The target was Golgi phosphoprotein 3 (GPP34) from Pseudonocardiaceae.

Target sequence: MTAHLIDQNHAGRPHALDTNHLDALQMVARGEVGAYGAGAALRHRTDDLGVLMVSALFTLRRDGFIGFGCAEPDPHDGWIRACLTSAGERLLDIWLRRGRHSPDEAARTRDWFVLLRCAQRGDLAMTDTNEVTDRGAPVESRLAARLRELVSAGHLVVGSTRLRNCRMVILSESGRRLHTRLDHSQSGHR

Starting minibinder: MSLEEELEEAEKRHEELKKELYEMLDEFEKNPDGMSDEEMDEILMVFSSIIGAGKRIEKLKEELS

Co-folded model of the target and the binder:
Amino acid sequence: MTAHLIDQNHAGRPHALDTNHLDALQMVARGEVGAYGAGAALRHRTDDLGVLMVSALFTLRRDGFIGFGCAEPDPHDGWIRACLTSAGERLLDIWLRRGRHSPDEAARTRDWFVLLRCAQRGDLAMTDTNEVTDRGAPVESRLAARLRELVSAGHLVVGSTRLRNCRMVILSESGRRLHTRLDHSQSGHR
Amino acid sequence: MSLEEELEEAEKRHEELKKELYEMLDEFEKNPDGMSDEEMDEILMVFSSIIGAGKRIEKLKEELS
Repeated sequence: MTAHLIDQNHAGRPHALDTNHLDALQMVARGEVGAYGAGAALRHRTDDLGVLMVSALFTLRRDGFIGFGCAEPDPHDGWIRACLTSAGERLLDIWLRRGRHSPDEAARTRDWFVLLRCAQRGDLAMTDTNEVTDRGAPVESRLAARLRELVSAGHLVVGSTRLRNCRMVILSESGRRLHTRLDHSQSGHR
Repeated sequence: MSLEEELEEAEKRHEELKKELYEMLDEFEKNPDGMSDEEMDEILMVFSSIIGAGKRIEKLKEELS
């Protein structure tokens, strides 16, 4: 698709991807973004976002890549989790297939994939002292922190059934979708 | 051309770019594995152009306020 409608003054360099916007799509995909009310500005529930990330989220919502409706408002404080629209999901899928993200985001993506895959296999559990284990062995603190992010985002769920002082950590439907996207991006030289 | 006319032109171009992107994403959805690396890079370039067009609109609105 080549179109003379693309203004070359605004296109910038063909190889430069705006990492703030791609990082914002990924943050939304992780379930970390929402608002207190559908008309309010997008934010992280607990963290202050930098100006560039806030601007990226605003732009992506305005242009139809981020929306609401994927979750009911939290009855305790009215938090509404934002989600990617179909267009936003497809755009992120393309980005992940191309593997064009920063080294830090690449490492985070690998951590997510490891945890989501472990959960899919039934290997991931949480002890009564909130230690995260993989087939009974404690995981690195970095992965434990990533697991807590994925649980907070709703991609992993800690089960209620207790076995040998552990509760299994399982995929939610959104976690299964995220795993599928990440699994596709790991399938070769794209 | 007045600032108001520049803003209208920028908004039209922004909408045209978004329409083009959505059509490209629809083609991707139909056969994701059939799309070449170059075609996917074109989609990412159009996305970057949409962001730039949106920034121009924001700048023009600020100048008009």

Nothing was measured; all structures and effects on binding were computed predictions.

The first mutant changed binder His14 to Asn, Lys18 to Tyr and Glu29 to Leu. In the starting design, the initial reference, His14 hydrogen-bonded to target Asp63, while Lys18 and Glu29 formed salt bridges with target Asp63 and Arg90, respectively. Predicted binding was far weaker. Tyr18 and Leu29 still touched those partners but could not pair with their charges, and Asn14 made no lasting contact. The combined loss of polar interactions was the likely cause.

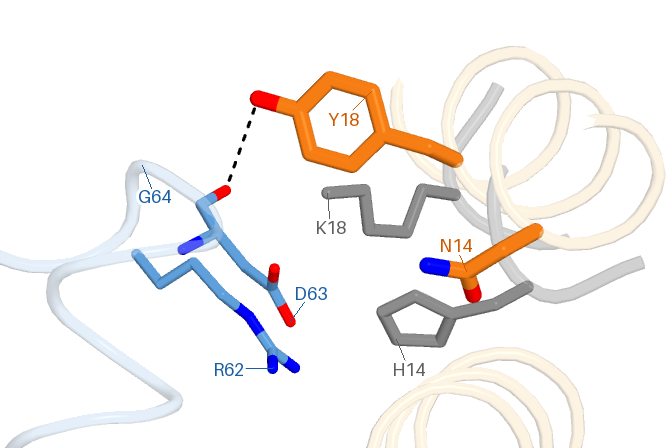
Binder Lys18 to Tyr and His14 to Asn, with old side chains gray, new ones orange, and target Arg62, Asp63 and Gly64 blue. Here and below, any dashes link polar atoms that lie close in one sampled model; some don't hold up in repeat predictions, and the text doesn't count them.

The next mutant combined Leu21 to Ser, Asp33 to Asn and Glu58 to Leu. On the target, Leu21 had touched Phe65, Asp33 had engaged Arg97 and His184, and Glu58 had paired with Arg62. It underperformed badly in silico. The binder moved, Ser21 lost contact, Asn33 only grazed Arg97, and Leu58 lay against target Phe58. Losing both nonpolar contact and salt bridges probably explained the decline.

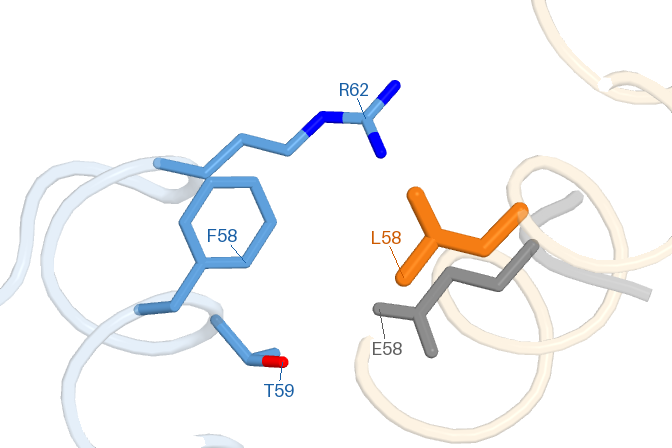
Binder Glu58 to Leu, beside target Phe58, Thr59 and Arg62.

Binder Leu17 to Gln came with Leu44 to Asp. The former leucine had rested on target Ile6, the latter on target Ile94, Trp95 and Arg98. Predicted binding weakened. Gln17 lost contact, while Asp44 hydrogen-bonded to Trp95 and paired with target Arg98 and Arg100. These bonds apparently did not repay the lost packing and the cost of stripping water from a carboxylate.

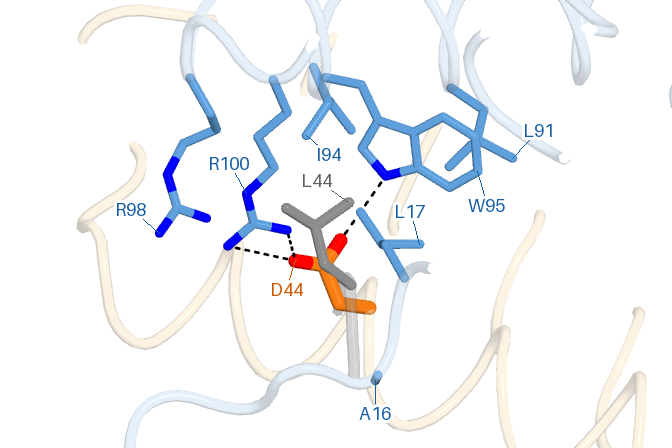
Binder Leu44 to Asp, among target Ile94, Trp95, Arg98 and Arg100.

Leu21 to Phe and Gly54 to Trp enlarged binder residues that had touched target Phe65 and, faintly, Arg62. This mutant underperformed the reference in silico. Phe21 additionally reached target Leu91, and Trp54 covered target Phe58, Thr59 and Arg62, hydrogen-bonding to the threonine. However, binder Glu58 lost its bridge to Arg62, suggesting that the added bulk displaced a useful interaction.

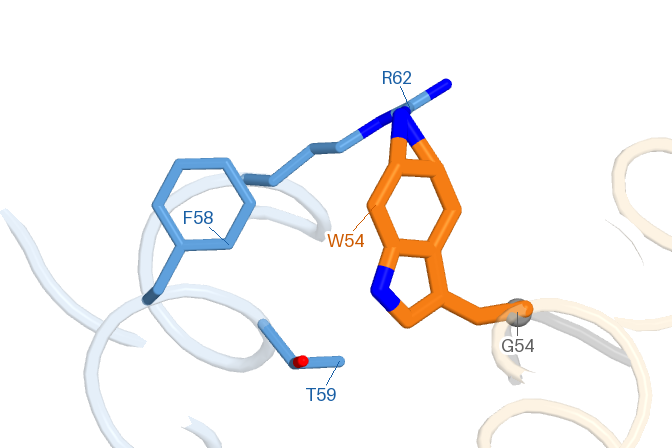
Binder Gly54 to Trp, with target Phe58, Thr59 and Arg62.

Phe28 to Leu and Phe47 to Trp followed. Binder Phe28 had lain against target Arg90, Asp93, Ile94 and Arg97, and Phe47 against target His21, Leu60, Phe65 and Leu91. Binding was predicted to be weaker. In a shifted complex, Leu28 only brushed Arg90 and Ile94, while Trp47 exchanged His21 and Phe65 for target Leu17, Leu25 and Trp95. Either the smaller leucine or the larger ring could have spoiled the fit.

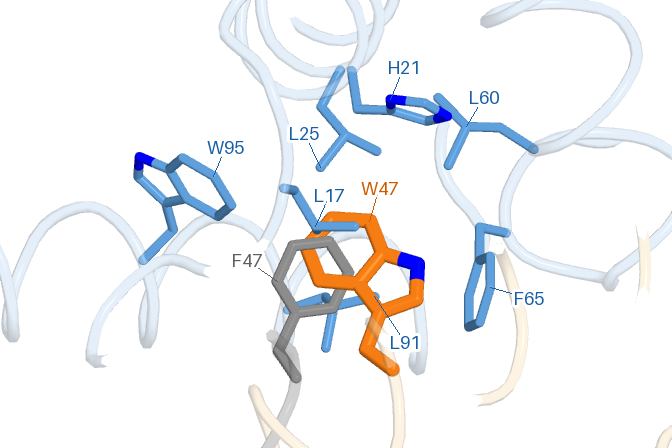
Binder Phe47 to Trp, amid target Leu17, His21, Leu25, Leu60, Phe65, Leu91 and Trp95.

Another mutant carried Met40 to Phe and Glu42 to Asp. The methionine had spanned target Ile94, Arg97 and Arg98, whereas the glutamate scarcely reached target Met1. Predicted binding fell sharply. Phe40 left Arg97 for target Trp95 and Gly99, and the binder repositioned, breaking the bonds from its Lys18 and Tyr22 to target Asp63. A rigid ring may have fitted less readily than flexible methionine.

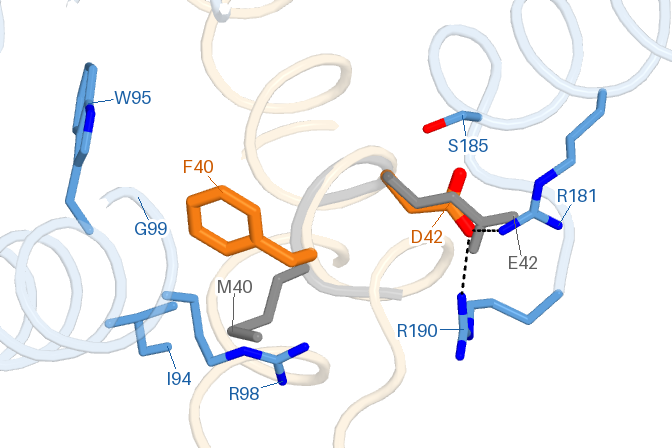
Binder Met40 to Phe and Glu42 to Asp, with target Ile94, Trp95, Arg98 and Gly99 and the old binder overlaid on the new pose.

Met40 to Tyr altered the same contact with target Ile94, Arg97 and Arg98, alongside Ala53 to Asn at a position with no partner. The pair underperformed in silico. Tyr40 kept methionine's neighbours and Asn53 stayed free, but the binder moved and again lost its Lys18 salt bridge. This too suggested a poor fit for rings at position 40, although neither ring was tested alone.

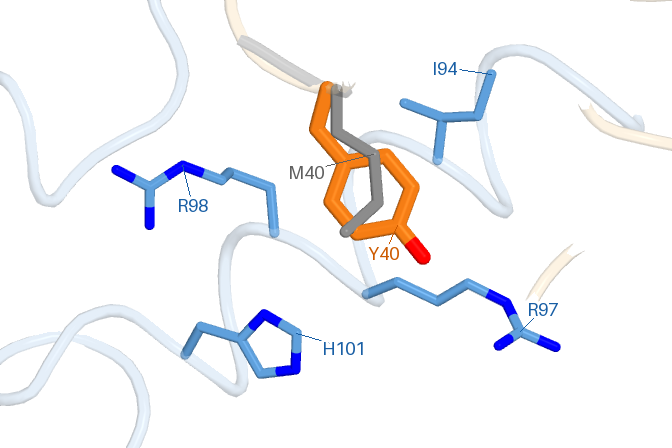
Binder Met40 to Tyr, near target Ile94, Arg97, Arg98 and His101, with the old binder superimposed on the new pose.

Binder Leu25 to Ile was paired with Asp33 to Ser. The leucine had contacted target Ala87 and Arg90, and the aspartate target Arg97 and His184. Weaker binding was predicted. Ile25 retained both partners, but Ser33 hardly reached Arg97, and the shifted binder lost bridges from its Lys18 and Asp37. The missing loop charge or isoleucine's branching close to the helix backbone might have been responsible.

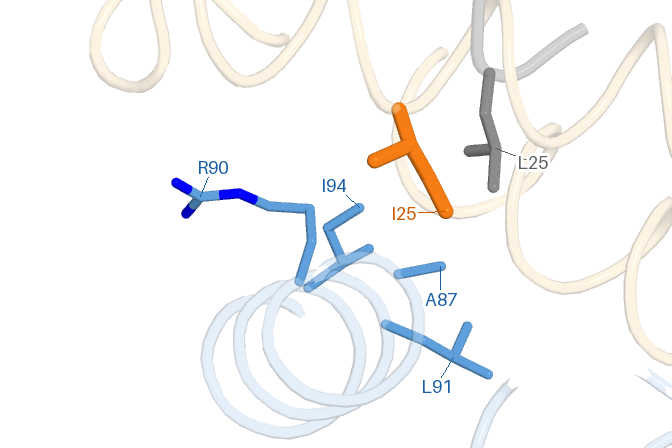
Binder Leu25 to Ile, facing target Ala87, Arg90, Leu91 and Ile94.

Ile43 to His, Arg56 to Asn and Glu58 to Leu came together. Ile43 had touched target Ile94, Arg56 had no stable partner, and Glu58 had paired with target Arg62. In silico, the mutant underperformed. His43 still met Ile94 and Asn56 remained free, while Leu58 only skimmed Arg62, making the lost salt bridge a plausible cause.

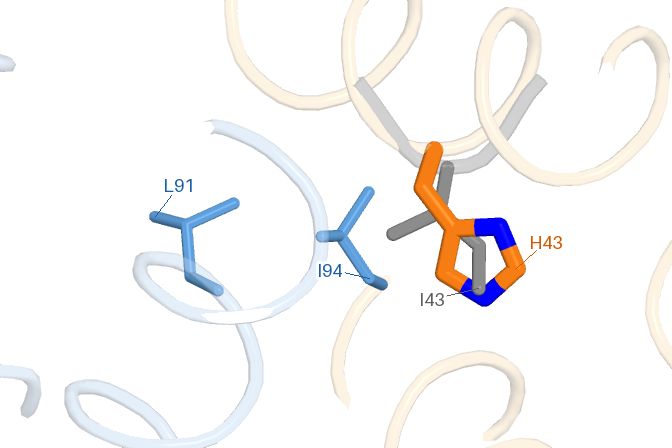
Binder Ile43 to His, next to target Leu91 and Ile94.

Met45 to Asp and Gly52 to Ser changed a binder residue without lasting contact and one that just reached target His10. Predicted binding was essentially unchanged. Asp45 brushed target Arg13 and Pro14, and Ser52 had no partner, so both positions appeared peripheral. The starting design remained the reference.

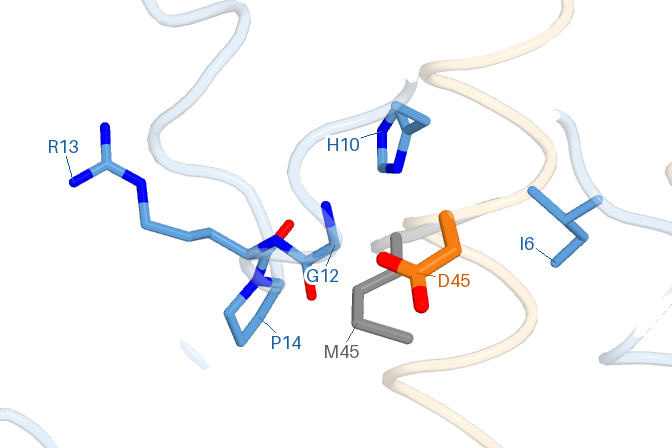
Binder Met45 to Asp, near target His10, Arg13 and Pro14.

Lys18 to Asp, Leu21 to Gln and Glu58 to Ala replaced the binder's partners for target Asp63, Phe65 and Arg62, respectively. The mutant underperformed by a wide margin in silico. Asp18 placed a negative charge beside Asp63, Gln21 made only glancing contact with Phe65, and Ala58 lost the target. Repulsion probably compounded the loss of attraction.

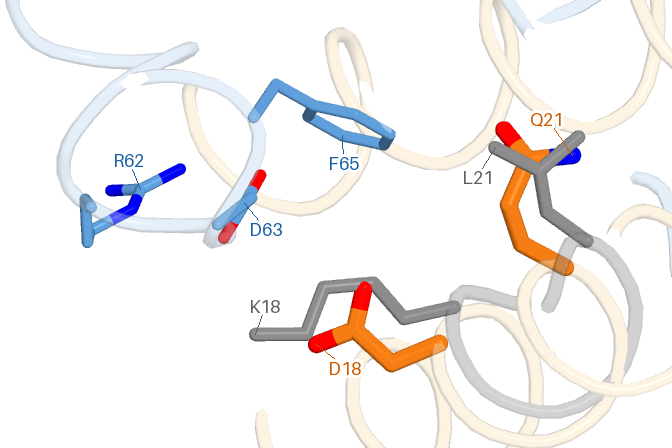
Binder Lys18 to Asp and Leu21 to Gln, with target Arg62, Asp63 and Phe65.

Leu44 to Val and Glu58 to Lys shortened the side chain lying on target Ile94, Trp95 and Arg98 and reversed the charge facing target Arg62. Predicted binding was much weaker. The binder shifted, Val44 retained only Arg98, and Lys58 found no partner. Valine seemed too short to reach the nonpolar residues, and lysine could not complement an arginine.

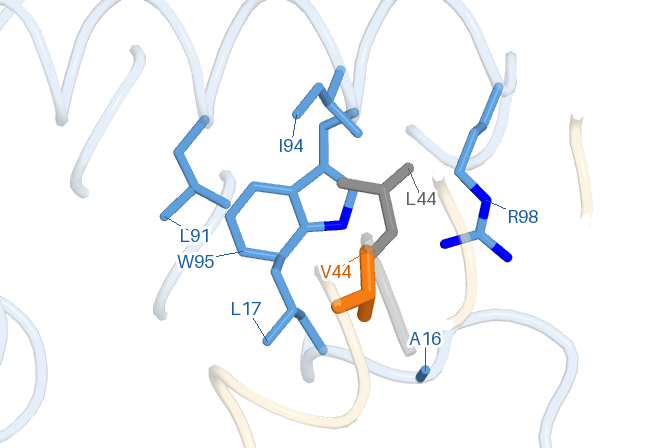
Binder Leu44 to Val, with target Ile94, Trp95 and Arg98.

Phe28 to Tyr was combined with Ile51 to Leu and Lys59 to Glu. Phe28 had contacted target Arg90, Asp93, Ile94 and Arg97, Ile51 had touched target His21, and Lys59 had no partner. This mutant outperformed in silico and became the reference. Tyr28 kept most of the ring contacts and added hydrogen bonds to Asp93 and Arg97, although binder Asp33 lost its bridge to that arginine. Leu51 stayed on His21, Glu59 remained free, and binder Phe47 and Ser48 reached target Leu17. A hydroxyl suited to the ring's charged surroundings was a likely contributor, but its effect was not isolated.

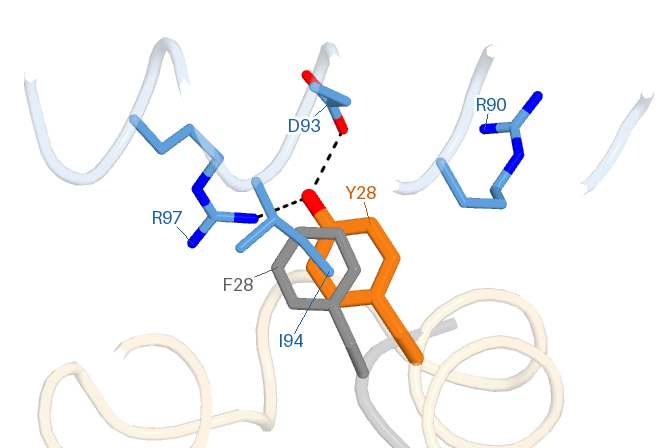
Binder Phe28 to Tyr, among target Arg90, Asp93, Ile94 and Arg97.

Glu42 to Tyr and Ala53 to Val were made in this reference, where Glu42 hydrogen-bonded to target Thr2 and Ala53 had no partner. The mutant performed about equally in silico and was not kept. Neither new side chain held a contact, and the binder shifted away from target Leu17. The bond to Thr2 therefore seemed dispensable.

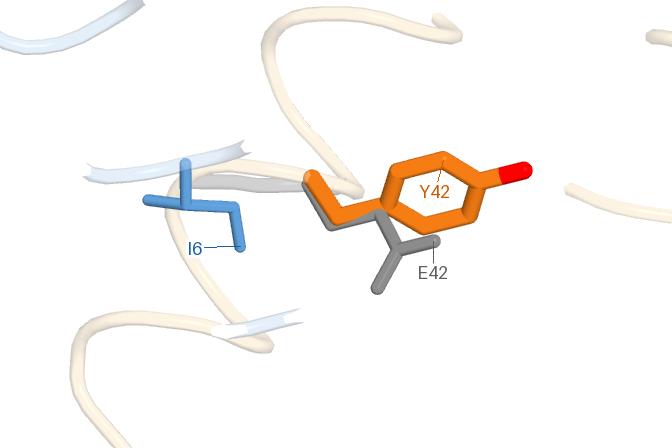
Binder Glu42 to Tyr, with target Ile6 and the old binder overlaid on the new pose.

Ile43 to Thr and Lys55 to Asp altered a binder residue resting on target Ile94 and another without stable contact. Predicted binding was stronger, and both mutations were kept. Asp55 formed a salt bridge with target Arg62. Thr43 only grazed Ile94, but binder Met35 now met it as the complex rearranged. Binder Asp33 regained target Arg97 and Asp37 hydrogen-bonded to target His101, while binder Tyr22 lost target Asp63 and Phe65. Replacing a positive charge with a negative one near Arg62 plausibly helped, though the threonine may also have contributed.

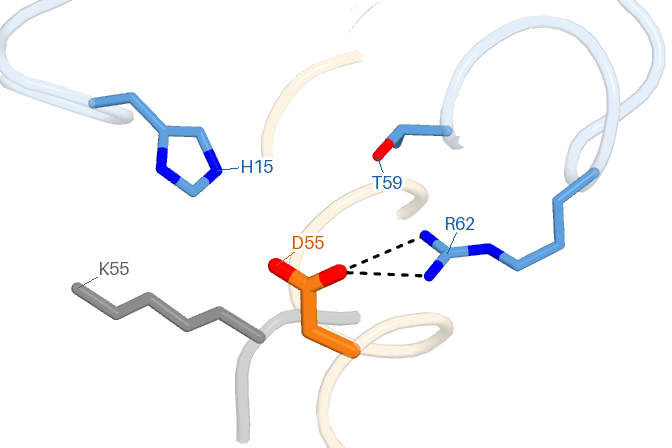
Binder Lys55 to Asp, beside target His15, Thr59 and Arg62.

The best design thus carried Phe28 to Tyr, Ile43 to Thr, Ile51 to Leu, Lys55 to Asp and Lys59 to Glu. It outperformed the start in silico, with a confidently predicted interface.

Final sequence: MSLEEELEEAEKRHEELKKELYEMLDEYEKNPDGMSDEEMDETLMVFSSILGAGDRIEELKEELS

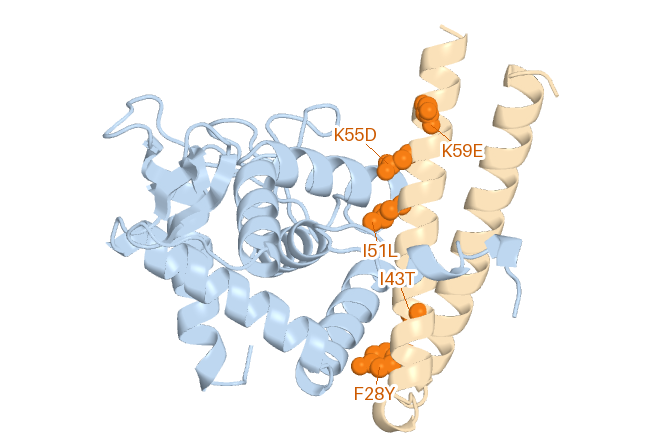
The final complex, with the target pale blue, the binder pale orange and side chains that differ from the start as orange spheres.

The predictions favored a nonpolar centre bordered by acidic residues, although every mutant carried several mutations and individual preferences remained inferences. At the centre, binder Leu21 and Phe47 covered target Phe65, binder Leu25 met target Ala87, and flexible Met40 and Leu44 lay along the target helix bearing Ile94, Trp95 and Arg98. Binder Tyr28 supplied both a ring and hydrogen bonds, Leu51 met target His21, and His14 bonded to target Asp63. Around them, binder carboxylates paired with target arginines: Asp26 and Glu29 with Arg90, Asp33 with Arg97, Asp41 with Arg98, and Asp55 and Glu58 with Arg62. The predictions disfavored mutants with rings at binder position 40, tryptophan at 47 or 54, shorter or polar side chains at 21 or 44, an acid facing target Asp63, or no negative charge at 33 or 58. Added contacts alone did not ensure stronger predicted binding.